Biochemist: A leucine juts from a target helix, right beside an arginine. The target is a DUF952 domain-containing protein from Xanthomonadales, possibly just one domain of it.

Its sequence: MITSSGPRPAHIFHFADATQWAEQRLCGEYAPPGWEREGFIHCATAEQIPGVAQRHLQGRTNLLRLTLAAADLGDCLRYDWSEASGDWYPHVYSPIPVSAVCAAEIFLPEQGSVA

The starting 68-residue minibinder: MAKRKKISKEEREIREEIKRKLKKMSPKQRKEFFEWFFKQAQKEGGYFSQEEGLKLQKKYVKIFLKMQ

A model of the two together, with the target as the first chain:
């Protein structure tokens, strides 16, 4: 049985190092270092953020939550099953064009929220 | 608007200016700049549209270089 988290949301989120974002946006697109090894960039829906923050972001500083317009990602946006989390997660199979980024907000993982 | 946005000539010019100024910095200075810039951007309200973010980077890269 294939399941999903319901209708695909208009916005998804990526957690970026603020320095890397500020540097790469100067070139028009963004991808975290090493993304090529997997072939995609990890993202999350709004509902998935608390779990991502708890499992993967604790203790990290210098984070921005990038809000991405799903429509601007086209066929590069796919939802893939994560065995570890038991859910479908949005993955972006190319560098993220800066034009798809609606907002970049300081994120505080211990609070699970933006500043 | 769900359409891909075109990068304006003005935006390209601002990016190139910032890149030229960053090239004047060592890797250590760039790290220090971006850490310091992040704190300044937080004081500016935390919202970073593409144009707003670039203008802030342009403003603060000039200030940072003057402080060196």
């Amino acid at each position: 049985m294939i399941t999903s988290s319901g209708p695909r949301p208009a916005h998804i989120f990526h957690f970026a190092d603020a320095t890397q974002w500020a540097e790469q946006r100067l070139c028009g697109e963004y991808a975290p270092p090493g993304w090529e090894r997997e072939g995609f960039i990890h993202c999350a829906t709004a509902e998935q953020i608390p779990g991502v923050a708890q499992r993967h972001l604790q203790g990290r500083t210098n984070l921005l939550r990038l809000t991405l317009a799903a429509a601007d990602l086209g066929d590069c946006l796919r939802y893939d099953w994560s065995e570890a989390s038991g859910d479908w997660y949005p993955h972006v199979y190319s560098p993220i064009p800066v034009s798809a980024v609606c907002a970049a907000e300081i994120f505080l993982p211990e609070q699970g929220s933006v500043a | 608007m769900a359409k891909r946005k075109k990068i304006s000539k003005e935006e390209r010019e601002i990016r190139e200016e910032i890149k030229r100024k960053l090239k004047k910095m060592s890797p250590k200075q760039r790290k220090e700049f971006f850490e310091w810039f992040f704190k300044q951007a937080q004081k500016e309200g935390g919202y970073f549209s593409q144009e707003e973010g670039l203008k802030l980077q342009k403003k603060y890269v000039k200030i940072f270089l003057k402080m060196q």

How do they meet?

Structural biologist: Every structure here is a prediction, and each verdict on binding is computed from those models, not measured. The binder's first helix rests on that target leucine, Leu26. Its second and third helices flank the same target helix, and the loop between them lies along a target strand.

Biochemist: What does M1N/Q42I/Q57A do to the binder?

Structural biologist: The modelled interaction gets weaker, with no reliable placement. Binder Gln42 originally touches target Ile106, and Gln57 hydrogen-bonds to the backbone of target Ala22. Alanine cannot make that side-chain bond, which may contribute. Met1 has no stable contact to lose.

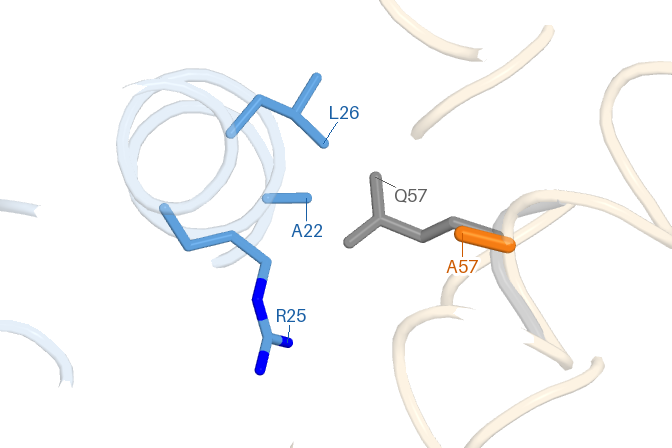
Q57A overlaid on the earlier pose near target Ala22, Arg25 and Leu26, with the old side chain gray, the new one orange and target residues blue. In every panel, a dashed line is a polar contact in that particular model; some don't hold up in repeat predictions, and the text doesn't count them.

Biochemist: And R4H/K19W/L22Y?

Structural biologist: Weaker in the model, which cannot settle on a pose. Binder Arg4 only grazes the target, while Lys19 lies against target Leu26 and Leu22 brushes it. Two bulky rings might crowd that leucine.

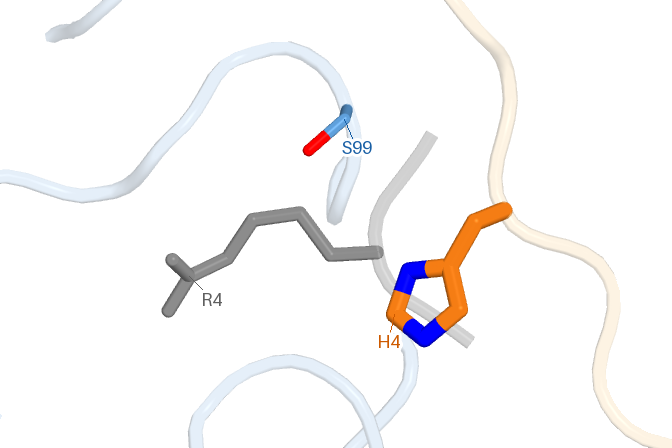
R4H overlaid on the earlier pose near target Ser99.

Biochemist: What about K3P/R15F/Q57L?

Structural biologist: The predicted interaction weakens, and the placement is uncertain. Binder Lys3 is peripheral, but Arg15 covers target Leu26, and leucine cannot keep Gln57's hydrogen bond. Their effects can't be separated.

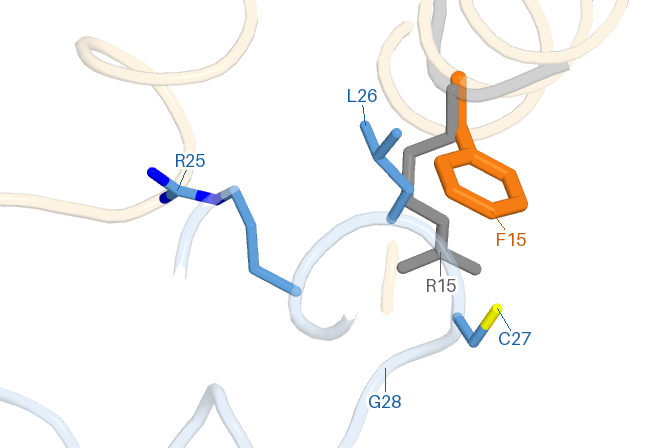
R15F overlaid on the earlier pose beside target Arg25, Leu26, Cys27 and Gly28.

Biochemist: How does K5E/R15E/G53V fare?

Structural biologist: It weakens the modelled interaction and leaves no trustworthy pose. Two positive charges turn negative, and a branched side chain replaces binder Gly53, close to target Arg25. Crowding there is one possibility.

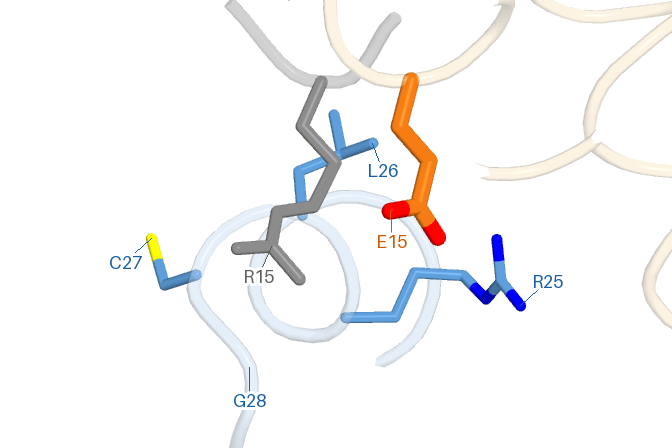
R15E beside target Arg25, Leu26, Cys27 and Gly28.

Biochemist: And L22Y/F34M?

Structural biologist: The computed interaction is weaker, again without a dependable pose. Binder Phe34 spans target Thr19, Ala22 and Glu23. Flexible methionine may cover that patch less well than a ring, though tyrosine near target Leu26 could also be responsible.

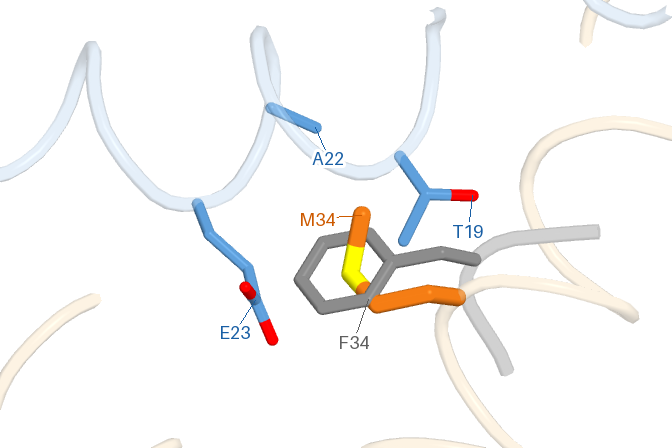
F34M near target Thr19, Ala22 and Glu23.

Biochemist: What happens with K3R/Y47V?

Structural biologist: The modelled interaction gets much stronger, making this the current lead. Binder Arg3 has no lasting contact. In the binder loop, Tyr47 leans on target Ala103, whereas Val47 meets Glu105. Valine favors an extended backbone, which may suit lying alongside a strand.

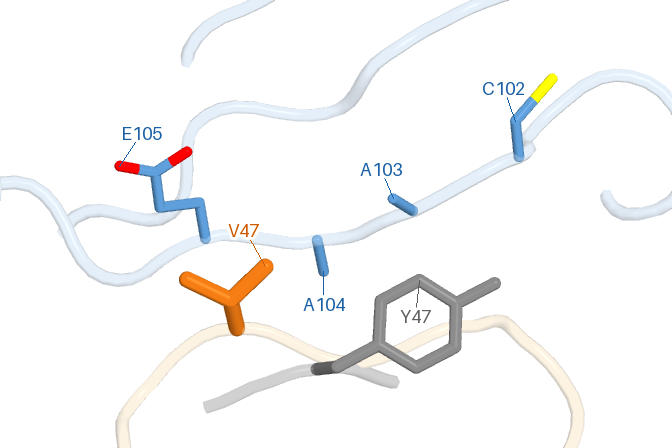
Y47V beside target Cys102, Ala103, Ala104 and Glu105.

Biochemist: And R3K, restoring the lysine?

Structural biologist: The predicted interaction is essentially unchanged, so the current lead keeps Arg3. Neither residue holds onto the target, which points to Y47V as the source of the preceding gain.

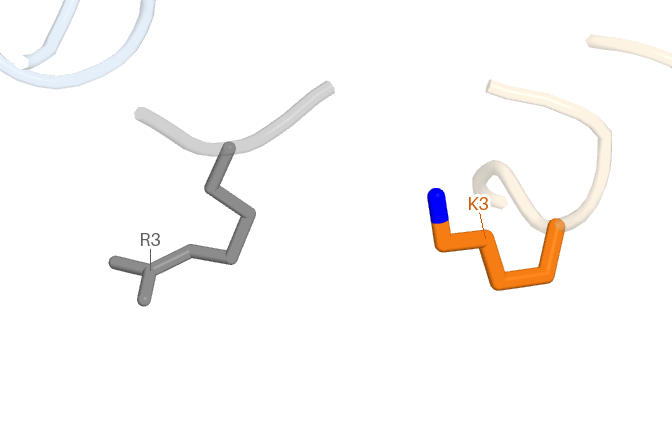
R3K with the old binder overlaid on the new pose and no target residue close enough to draw.

Biochemist: What does F48L do?

Structural biologist: The modelled interaction becomes much weaker. Binder Phe48 makes a backbone-to-backbone hydrogen bond with target Ala104. Leu48 only skims Ala103 and Ala104, and binder Val47 loses target Glu105. Leucine has the same backbone groups, so the ring probably helps position the loop.

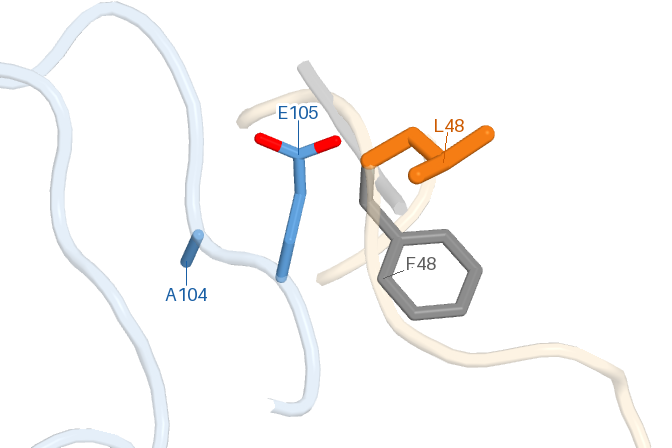
F48L near target Ala104 and Glu105.

Biochemist: And Q50P?

Structural biologist: A stronger predicted interaction makes this the current lead. Binder Gln50 hydrogen-bonds to target Arg25 and the backbone of Val98. Proline gives up the side-chain bonds, keeps its backbone bond to Arg25, and nestles against target Cys102. Its rigid ring may also steady the start of the third helix.

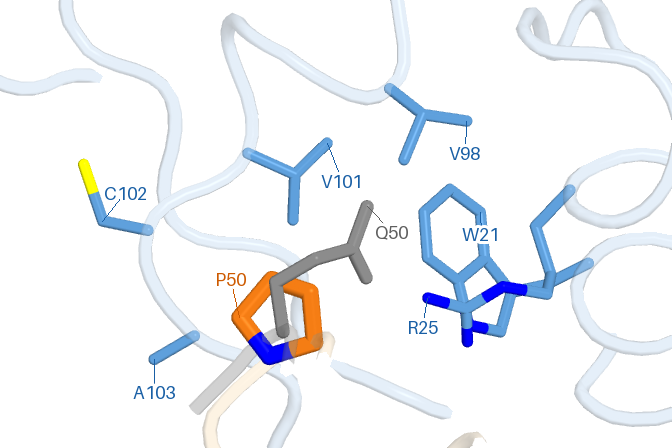
Q50P among target Trp21, Arg25, Val98, Val101, Cys102 and Ala103.

Biochemist: How about R15S/Q42I/L54A?

Structural biologist: The computed interaction weakens sharply. Binder Ser15 and Ile42 still reach target Leu26 and Ile106, respectively, but Ala54 scarcely reaches target Arg25, which Leu54 lies against. Binder Pro50 and Gln57 also lose packing. Arginine's stalk is a nonpolar surface, and alanine may be too short to cover it.

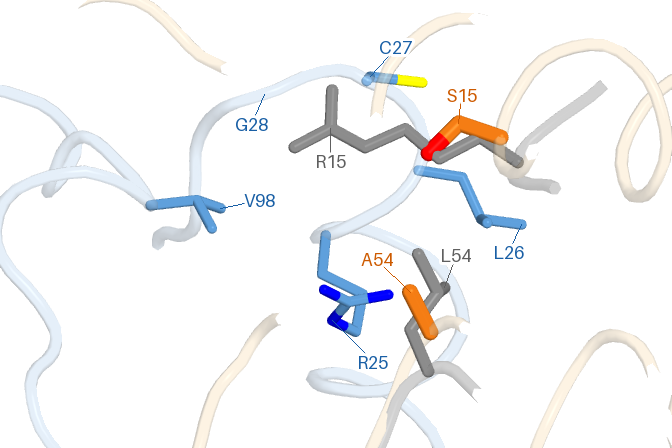
R15S and L54A near target Arg25, Leu26, Cys27, Gly28 and Val98.

Biochemist: And F38Y/F48P/L54Q?

Structural biologist: Far weaker in the model, with the binder sitting elsewhere. Binder Phe38 contacts target Ala18, Asn62 and Ile106, whereas Tyr38 lands on Trp81 and Glu83. Pro48 has no backbone NH to offer the strand, and Gln54 leaves target Arg25. Any of these could drive the move.

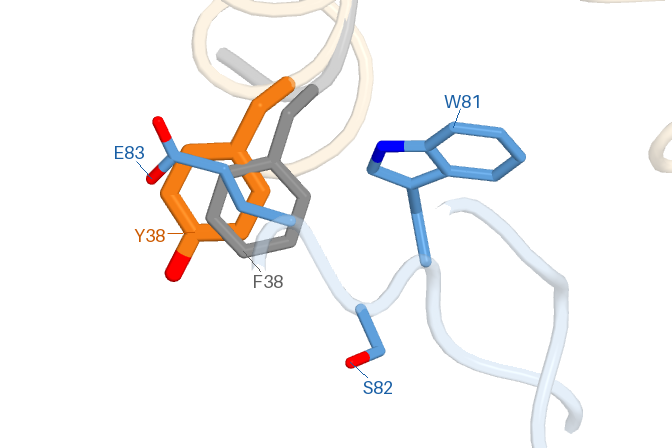
F38Y near target Trp81, Ser82 and Glu83, with the old binder overlaid on the new pose.

Biochemist: What comes of G46S/L54A?

Structural biologist: The modelled interaction gets weaker. Binder Ser46 preserves glycine's backbone hydrogen bond with target Ile106, but Ala54 again largely uncovers target Arg25. Binder Gln57 stops packing against target Ala22, and Phe34 trades target Thr19 for Leu26. Suspicion falls on L54A, though it never appears alone.

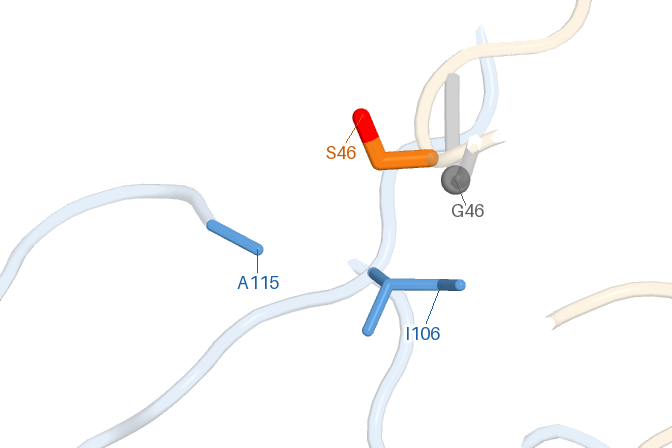
G46S near target Ile106 and Ala115.

Biochemist: And F38L/P50N/Q57M?

Structural biologist: Predicted binding gets much weaker. Binder Leu38 retains only target Ala18, and the bond between binder Gly46 and target Ile106 disappears. Asn50 adds a hydrogen bond to target Arg25 but loses Cys102, while Met57 touches target Ala22 and Leu26. Leucine may be too small to bridge helix and strand.

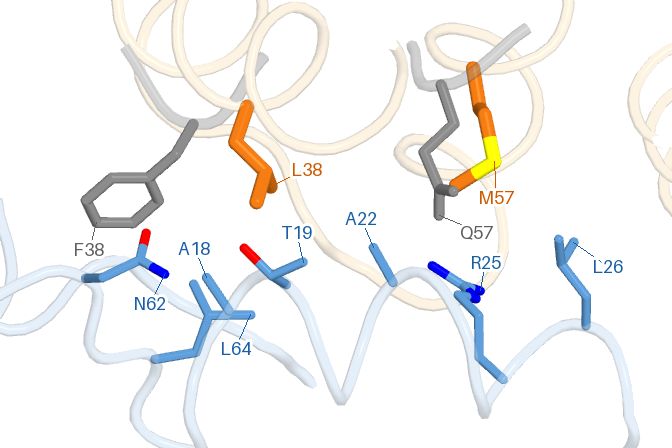
F38L and Q57M near target Ala18, Thr19, Ala22, Arg25, Leu26, Asn62 and Leu64.

Biochemist: What about K5H/L54Y?

Structural biologist: The modelled interaction is far weaker, with no convincing pose. Binder Lys5 has no persistent contact, so the likelier cause is tyrosine being too bulky for Leu54's place against target Arg25.

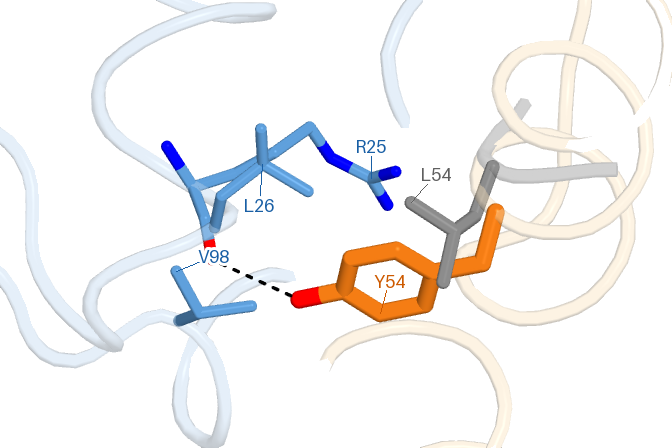
L54Y near target Arg25, Leu26 and Val98.

Biochemist: And R4G/S49T/Q57M?

Structural biologist: The computed interaction strengthens greatly, and this becomes the current lead. Binder Gly4 stays clear, and Thr49 just brushes the strand. Met57 gives up glutamine's hydrogen bond but covers target Ala22 and Leu26, a plausible nonpolar match. Elsewhere, binder Glu11 forms a salt bridge with target Arg25, Phe38 shifts from target Asn62 and Ile106 to Ala22 and Leu64, and Pro50 leaves target Cys102. No single substitution can claim the gain.

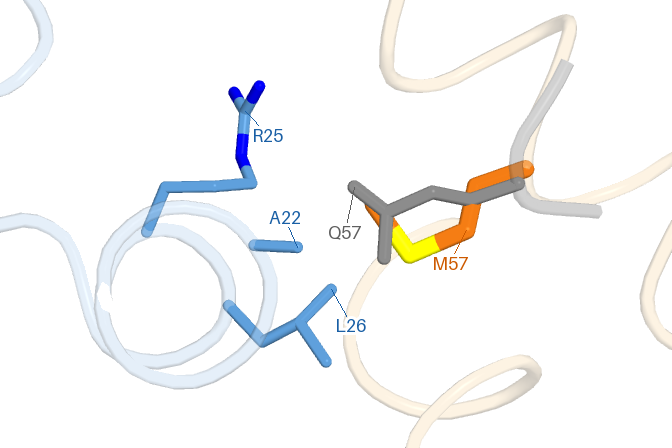
Q57M near target Ala22, Arg25 and Leu26.

Biochemist: How does F34L/A41E/L54F turn out?

Structural biologist: Much weaker by prediction, and the pose is unreliable. Binder position 34 loses its ring, a charge replaces Ala41 near target Ile106, and another aromatic replaces Leu54 at target Arg25. Each could disturb the fit.

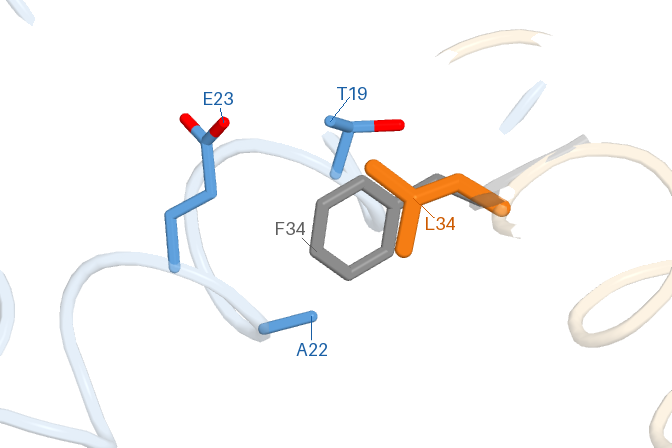
F34L overlaid on the earlier pose near target Thr19, Ala22 and Glu23.

Biochemist: And R15Q/F34H/K55F?

Structural biologist: The modelled interaction weakens greatly, with no credible placement. Binder Arg15 and Phe34 both lie on the target helix, while Lys55 makes no regular contact. The old contacts don't reveal which substitution matters.

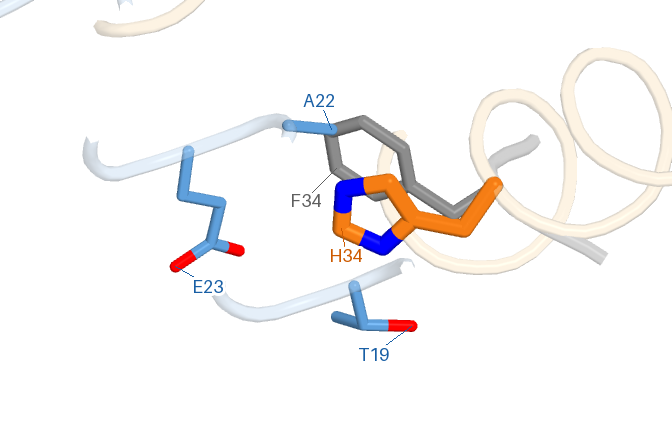
F34H near target Thr19, Ala22 and Glu23.

Biochemist: What does F34N/F38K/F48L give?

Structural biologist: A much weaker predicted interaction and no settled pose. Three binder rings go at once. Lys38 would bring charge to target Ala18, Ala22 and Leu64, a nonpolar patch, and F48L is already unfavorable alone.

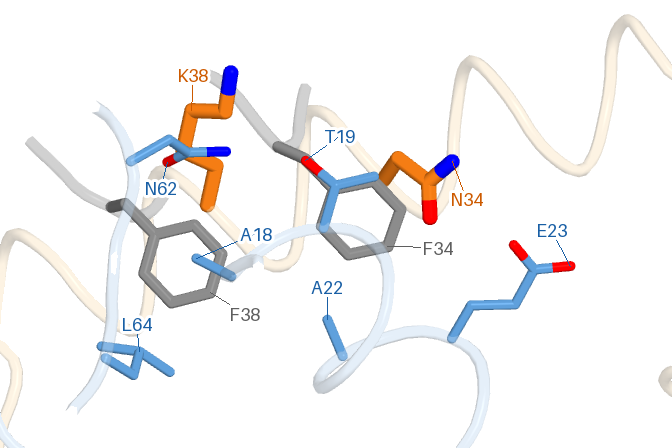
F38K and F34N near target Ala18, Thr19, Ala22, Glu23, Asn62 and Leu64.

Biochemist: And R15E/F34H/Q42L?

Structural biologist: The modelled interaction gets stronger, giving a new current lead. Binder Glu15 still touches target Leu26 and forms a salt bridge with Arg25, as binder Glu11's bridge is lost. His34 leaves target Ala22, keeps Thr19 and Glu23, and hydrogen-bonds to Glu23. Leu42 rests on target Ile106, and Phe38 returns to Asn62 and Ile106. The polar pairings look complementary, but R15E and F34H each also occur in weaker designs, so context seems to matter.

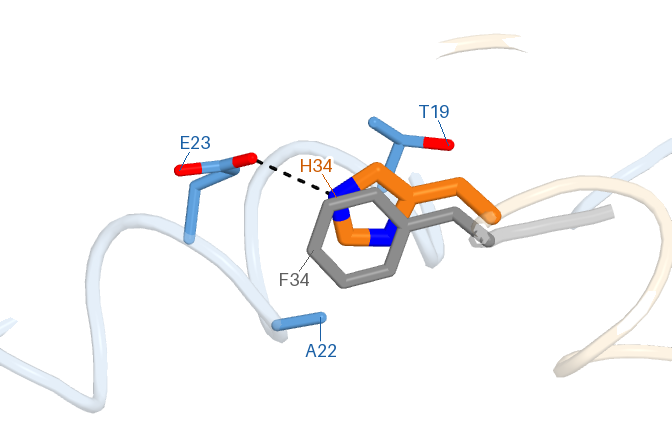
F34H beside target Thr19, Ala22 and Glu23.

Biochemist: Which design is best overall?

Structural biologist: That one, with a confidently predicted interface and a far stronger modelled interaction than the start. It carries K3R/R4G/R15E/F34H/Q42L/Y47V/S49T/Q50P/Q57M.

Its sequence: MARGKKISKEEREIEEEIKRKLKKMSPKQRKEFHEWFFKQALKEGGVFTPEEGLKLMKKYVKIFLKMQ

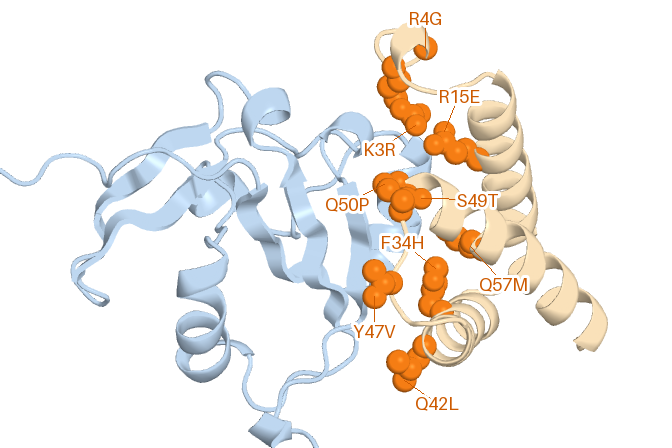
The whole final complex, with the target pale blue, the binder pale orange and side chains that differ from the start as orange spheres.

Biochemist: So what does this target want?

Structural biologist: Along the target strand, the predictions favor a binder loop that pairs by its backbone, Gly46 with Ile106 and Phe48 with Ala104, with a compact valine between them. Phe38 and Leu42 supply nonpolar cover for target Ile106.

Around target Arg25, they favor binder Pro50, a medium-sized aliphatic Leu54 and an acidic partner such as Glu15. Binder Ile18 and Lys19 cover target Leu26, and Met57 covers target Ala22. Target Glu23 pairs with binder Arg30 and His34, where a ring, phenylalanine or histidine, is present in every lead.

They argue against replacing Phe48 with leucine. Less firmly, since those substitutions come in groups, they disfavor replacing Phe38, shrinking Leu54 or making it polar or aromatic, and dropping the ring at binder position 34.